How do you hold on to a helical surface where greasy side chains lie right among charged and polar ones? Leucines, isoleucines and a tryptophan offer nonpolar surface to cover, but between them stand arginines, whose charges need either a partner or access to water. That is the problem posed by our target, the His-Xaa-Ser system protein HxsD from Serratia marcescens.

Here is the target sequence: MWQKKILKERCSEWVIRSSLYWITAYTRWKLDEDELNWVITFDVFTEESQFEFERLLNDYKIRESLQRQTGQVRASIIDNVLNSIDKRLAE

And here is our starting point, a 90-residue minibinder that meets the target with two helices: SAESLKEAAKDFEKNFEQNLKKRDKILKQAQKAYEENVKEAGSGDSPPMKETKQLIDATEAELKFLQKLLKAIMKIYKEEIEEEEEKEAQ

Predicted complex (target, then binder):
Amino acid sequence: MWQKKILKERCSEWVIRSSLYWITAYTRWKLDEDELNWVITFDVFTEESQFEFERLLNDYKIRESLQRQTGQVRASIIDNVLNSIDKRLAE
Amino acid sequence: SAESLKEAAKDFEKNFEQNLKKRDKILKQAQKAYEENVKEAGSGDSPPMKETKQLIDATEAELKFLQKLLKAIMKIYKEEIEEEEEKEAQ
């Protein structure tokens, strides 16, 4: 049995759960939390599983950051286009 | 008025270009992070990493589309401004 704590500030719940999904193939796990951390308990946590989990965390952070930030920019572009159209129709 | 249309086009282009720059920066940061993760993993062959690469590639394709969209909208503005200028000259 092995326990790992990850600051909530560093990883969202979505990143943690998405990563843990793949870890199911290696070991049983349990996800808990305290005030500041995600608290993950693994039945078996080998060096291979540890390396794989860290890689998955990094990968899902890339996806989350890319989707979130591009979504914000996309919304701004859409607003810009719609405001341009509304301004022209009002004249 | 033609002057009103010119001002709107200028504001639109400026705002659109600022958003394109933000999106390009986001894309480049994601590409760099992905390349670093691939280097540490030794390959990008795992299914989750392949999916992330596909998302990055789709993001790049969307940026290219948005650049073409800007050009198309600015062409429409140009034509409308020219029409309004002709009306004002008569």

Every structure and outcome you will hear about is a computational prediction, judged at the binding interface, and none is a measurement. Mutations are always in the binder, and each variant is built on and compared with the running best, initially the starting design.

We begin in helix 1 with A33L. The predicted interaction with the target suffers badly. The alanine rests against the target's I62, and with leucine there, no reliable bound arrangement emerges. Leucine suits an isoleucine partner chemically, so the likely trouble is lack of room.

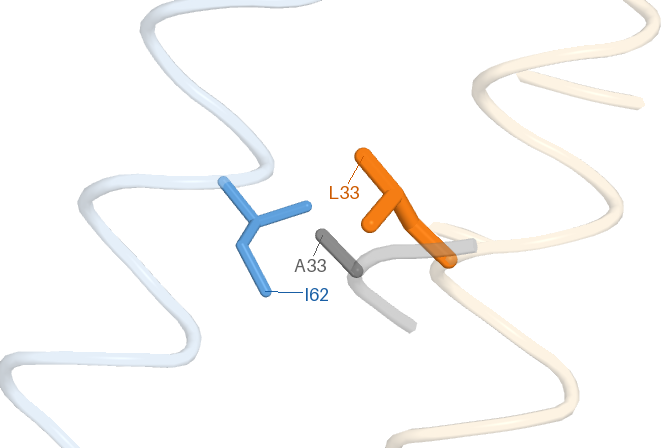
A33L beside the target's I62, with the old side chain in gray, the new one in orange and target residues in blue. Throughout, dashed lines are the polar contacts of just the one model drawn; a bond that most other predictions lack is treated as absent in the text.

Now F12W, also in helix 1. Its modelled grip is far looser than before. The phenylalanine lies against the target's N80, V81 and S84, with a backbone hydrogen bond to N80. Tryptophan leaves the binding geometry uncertain, perhaps because this patch fits the shape of a phenyl ring closely.

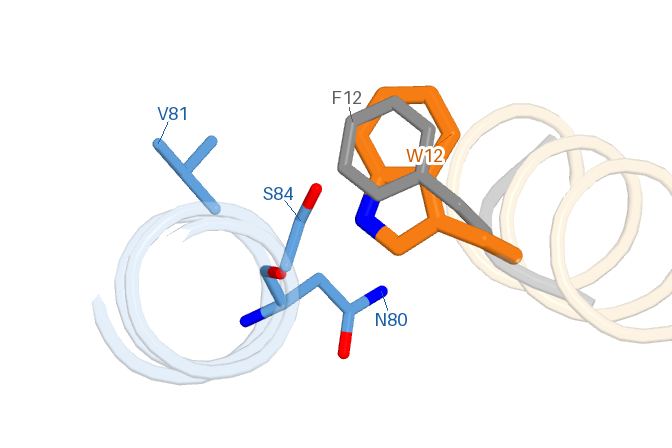
F12W with the target's N80, V81 and S84.

For P48N, in helix 2, we compute weaker binding. Proline nestles against the target's W22 and L56. Asparagine keeps the backbone hydrogen bond to R63 and adds hydrogen bonds to the target's Y60 and R63, but gives up that packing, while the binder's T52 stops packing against the target's D59. New polar contacts apparently fail to repay the lost nonpolar ones.

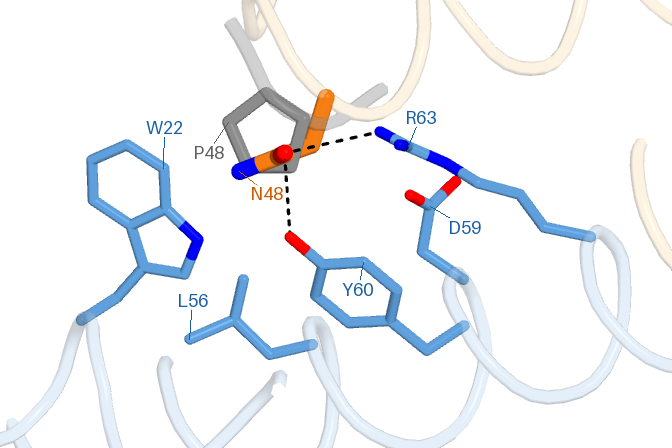
P48N among the target's W22, L56, D59, Y60 and R63.

Take E62R/I73V, both in helix 2. The expected outcome is a large loss of binding. The binder's E62 forms a salt bridge with the target's R74, and its I73 just grazes the target's V81. The variant has no dependable placement. Arginine facing arginine could repel, but we cannot separate the mutations from this result.

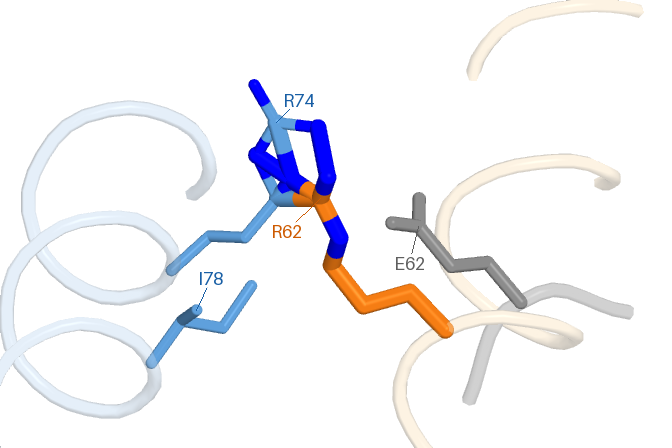
E62R near the target's R74 and I78.

What about I73V alone? Its affinity is estimated to be far below that of the running best. Valine, one carbon shorter, makes no lasting target contact. Losing a faint touch on V81 hardly explains so much, though isoleucine might also support the binder's own fold. This also means we need not invoke E62R to explain the previous result.

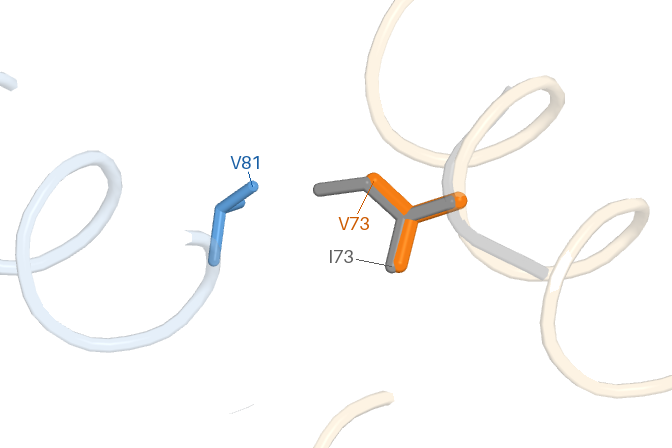
I73V and the target's V81, with the old binder laid onto the new pose.

Next is P47E, in helix 2. This variant is predicted to bind more tightly than the running best. Proline only brushes the target's W22, whereas glutamate packs against it. Even a charged side chain has methylene groups, and these plausibly lie on the ring while the carboxylate stays in water. We carry P47E forward.

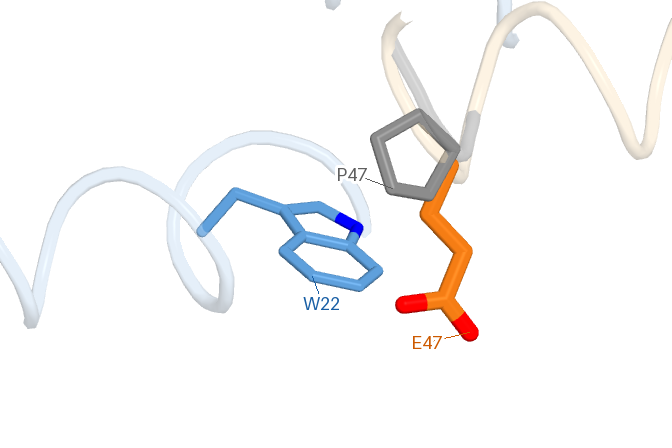
P47E beside the target's W22.

With L66M, in helix 2, the modelled interaction suffers greatly. The binder's leucine sits against the target's I77. Methionine keeps that contact and reaches the target's R74 too, and the binder's I73 now packs on V81. These added contacts do not explain the loss, though a more flexible side chain may cost more to hold still.

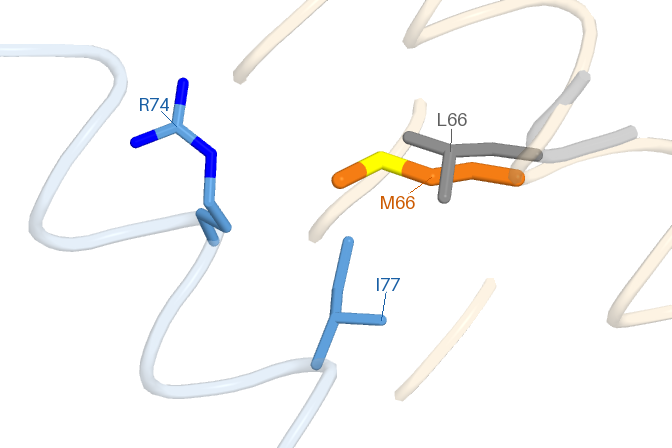
L66M with the target's R74 and I77.

Back in helix 1, the predicted grip of A41V is much looser than before. Alanine touches the target's R55. Valine touches both R55 and the target's F51, and the binder's S46 gains a hydrogen bond to R55. Again the contacts offer no explanation, but a side chain branched so near the backbone tends to suit a helix less well than alanine.

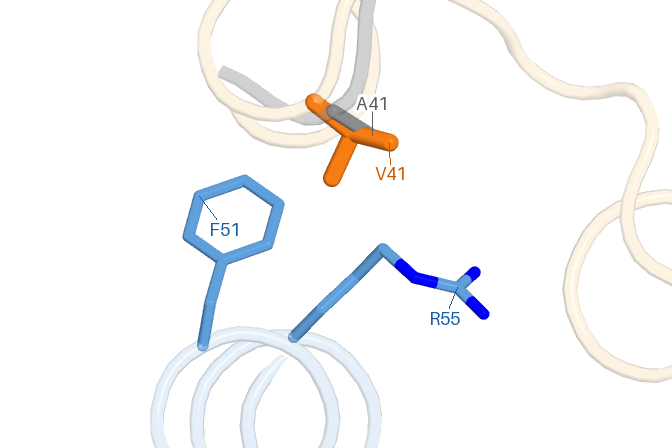
A41V with the target's F51 and R55.

For N15T/A58E, one mutation in each helix, the calculation gives tighter binding. Threonine 15 packs against the target's N80, which asparagine scarcely reached, and the backbone hydrogen bond to N80 passes from the binder's F12 to its F16. Position 58 has no stable target contact before or after. The visible change is around N80, but neither mutation is tested alone, so they share the credit and both go forward.

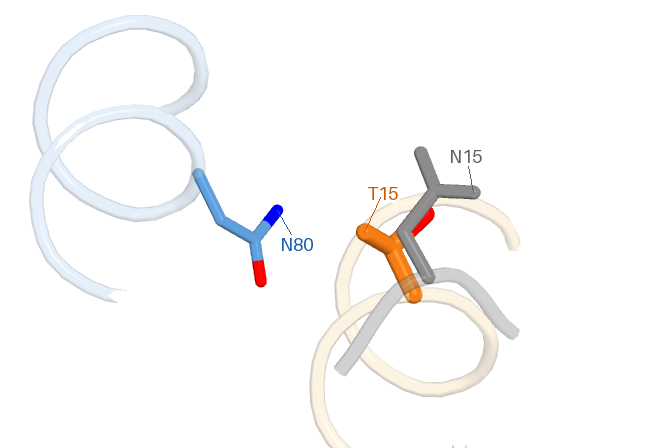
N15T beside the target's N80.

Now F16W, in helix 1. The predicted outcome is a steep loss of binding. Phenylalanine covers the target's I77 and makes that backbone hydrogen bond to N80. Tryptophan touches I77 and V81, but the bond is gone. The larger ring may nudge the helix out of position.

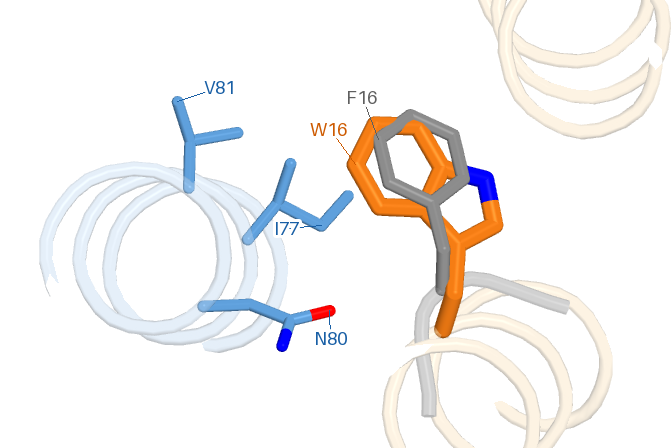
F16W with the target's I77, N80 and V81.

For E62W, affinity is estimated to be much lower than that of the running best. Tryptophan cannot reproduce the glutamate's salt bridge to the target's R74, and the complex has no trustworthy geometry. Aromatic rings can pair with arginine, but this spot seems to prefer a negative charge.

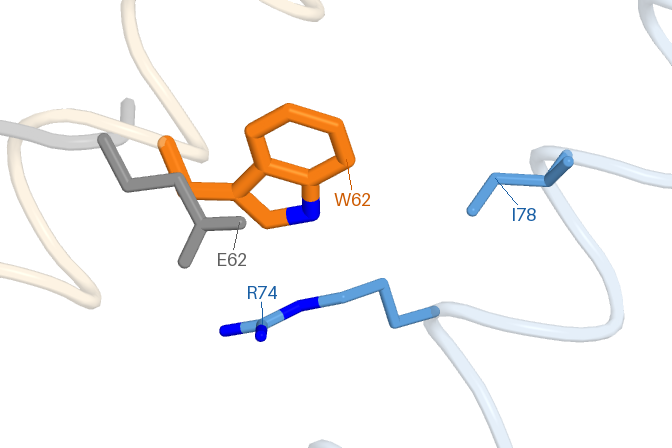
E62W near the target's R74 and I78.

Then comes T52M, in helix 2, which is expected to bind far less tightly than the running best. Threonine hydrogen-bonds to the target's D59 and R63 and packs against both, as well as I62. Methionine retains only the packing on I62 and R63, and the binder's N37 loses its hydrogen bond to the backbone of the target's R55. The small hydroxyl-bearing side chain appears to anchor a polar network.

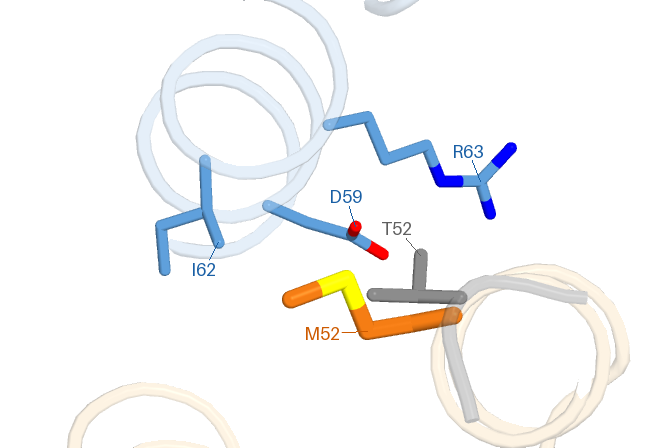
T52M with the target's D59, I62 and R63.

With I26Q/P48Y, the computed interaction suffers severely. The binder's I26, in helix 1, leans on the target's Q69, and P48 on its W22 and L56. No convincing complex is found with the replacements. Added polarity at 26, a poor fit at 48, or both could be responsible.

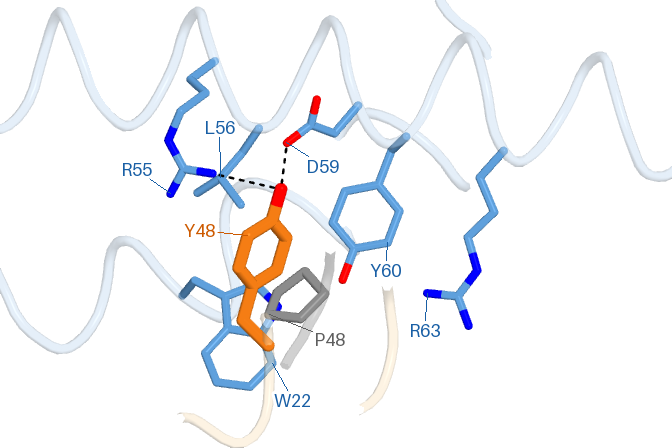
P48Y among the target's W22, R55, L56, D59, Y60 and R63.

Consider N37K, in helix 1. Its grip is predicted to be far looser than before. Asparagine hydrogen-bonds to the backbone of the target's R55, and with lysine the binder's placement becomes uncertain. Lysine is probably too long for that bond, and it brings positive charge toward an arginine.

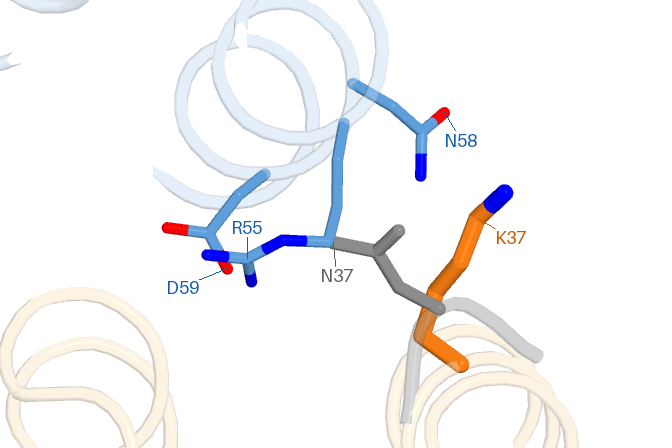
N37K near the target's R55, N58 and D59.

For A41E/E62I, we compute much weaker binding. The binder's A41 lies against the target's R55 and its E62 pairs with R74, but the variant yields no reliable structure of the complex. Offering one arginine a glutamate while taking one from another does not balance out here, though we cannot apportion the loss.

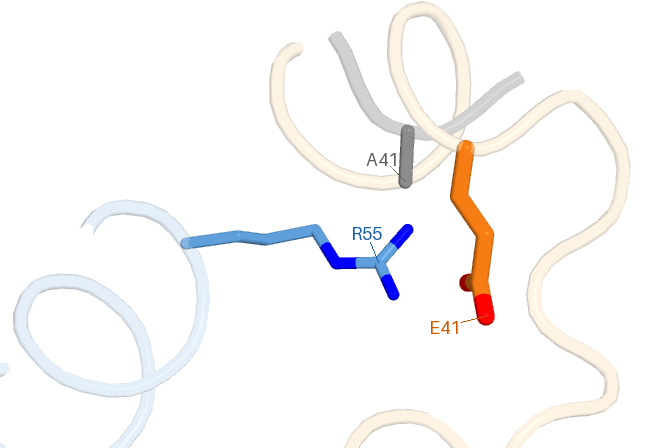
A41E beside the target's R55.

Now Y77F/E80D, in helix 2. The modelled outcome is no real change in binding. Phenylalanine trades tyrosine's hydrogen bond to the target's S84 for packing there, and still lies against the target's R88. Aspartate preserves the salt bridge to R88. The binder's A8 and I76 also pick up contacts with the target's K87 and R88, respectively. Keeping ring and charge seems sufficient, but with no gain, the running best stays.

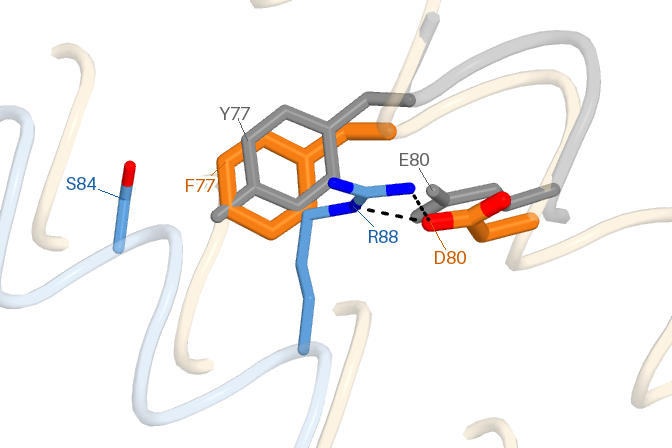
Y77F/E80D with the target's S84 and R88.

We return to position 12 with F12N. Its estimated affinity is far below that of the running best. The ring that covered the target's N80, V81 and S84 becomes a small amide, and no clear binding mode remains. Taken with tryptophan, this suggests that the patch needs a nonpolar side chain of a particular size and shape.

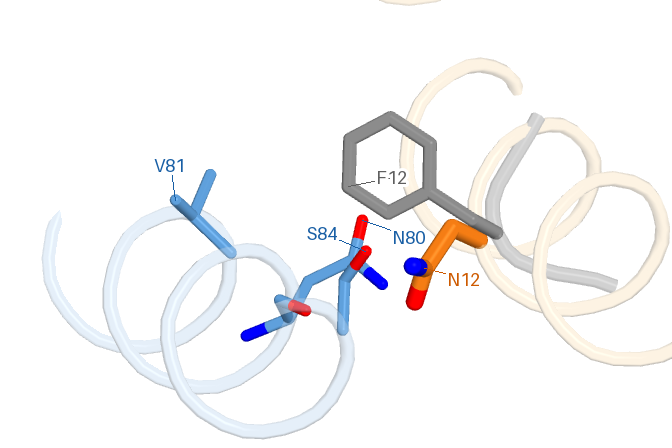
F12N with the target's N80, V81 and S84, the variant laid onto the earlier design's pose.

The F12V/L55Q variant is predicted to bind much less tightly than the running best. It removes the same ring and makes a polar residue of the binder's L55, in helix 2, which packs against the target's R63, L66 and Q67. The resulting complex is poorly defined. Position 12 is already sensitive, so this says little about L55Q itself.

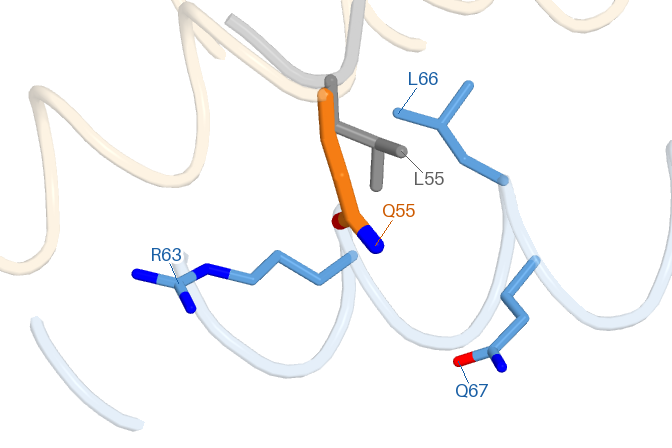
L55Q with the target's R63, L66 and Q67.

With R23F, in helix 1, the predicted interaction benefits. Arginine packs against the target's T70. Phenylalanine covers both T70 and V73, and the binder's I26 now reaches T70 as well. A ring plausibly suits those methyl-bearing side chains better, and it removes a positive charge that, in the starting design, sat near the target's R74. We keep R23F.

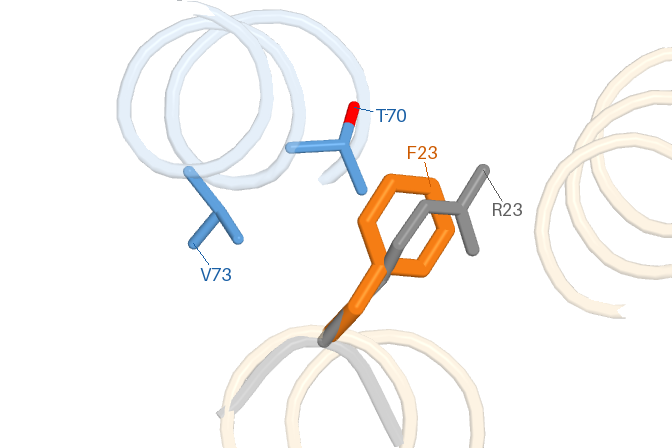
R23F with the target's T70 and V73.

That brings us to the best design overall, which carries N15T/R23F/P47E/A58E. It is predicted to bind far better than the start, with a confidently modelled interface.

Here is its sequence: SAESLKEAAKDFEKTFEQNLKKFDKILKQAQKAYEENVKEAGSGDSEPMKETKQLIDETEAELKFLQKLLKAIMKIYKEEIEEEEEKEAQ

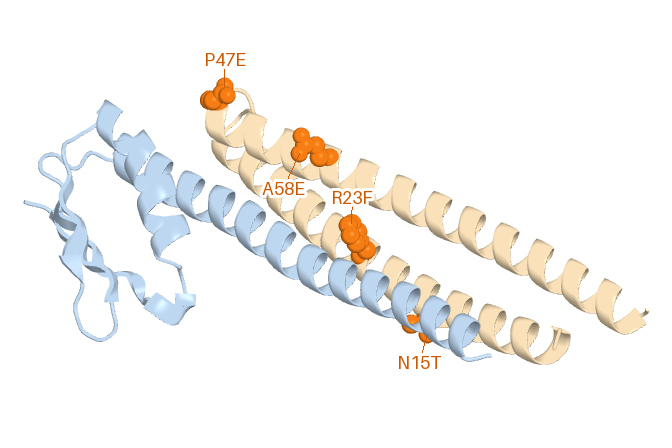
The whole final complex, with the target in pale blue, the binder in pale orange and the side chains that differ from the start as orange spheres.

So what does this target want? The predictions favor phenylalanines at binder positions 12, 16 and 23, along the target's stretch from T70 to S84, with leucine at 66 against I77 and isoleucine at 73. At the target's W22, they favor proline at binder position 48 and glutamate at 47. Threonine at 15 and glutamate at 58 are supported only as a pair.

For the polar parts, they favor the binder's N37 on the backbone of the target's R55, its T52 against D59 and R63, and its E62 opposite R74. The target's R88 accepts either tyrosine with glutamate or phenylalanine with aspartate at binder positions 77 and 80.

Finally, the predictions argue against enlarging the binder's alanines at 33 and 41, putting tryptophan at 12 or 16, and removing the polar partners at 37, 52 and 62. Extra contacts alone promise little. The computed gains come where the binder fits more closely over W22, N80 or T70 and V73 while keeping those anchors in place.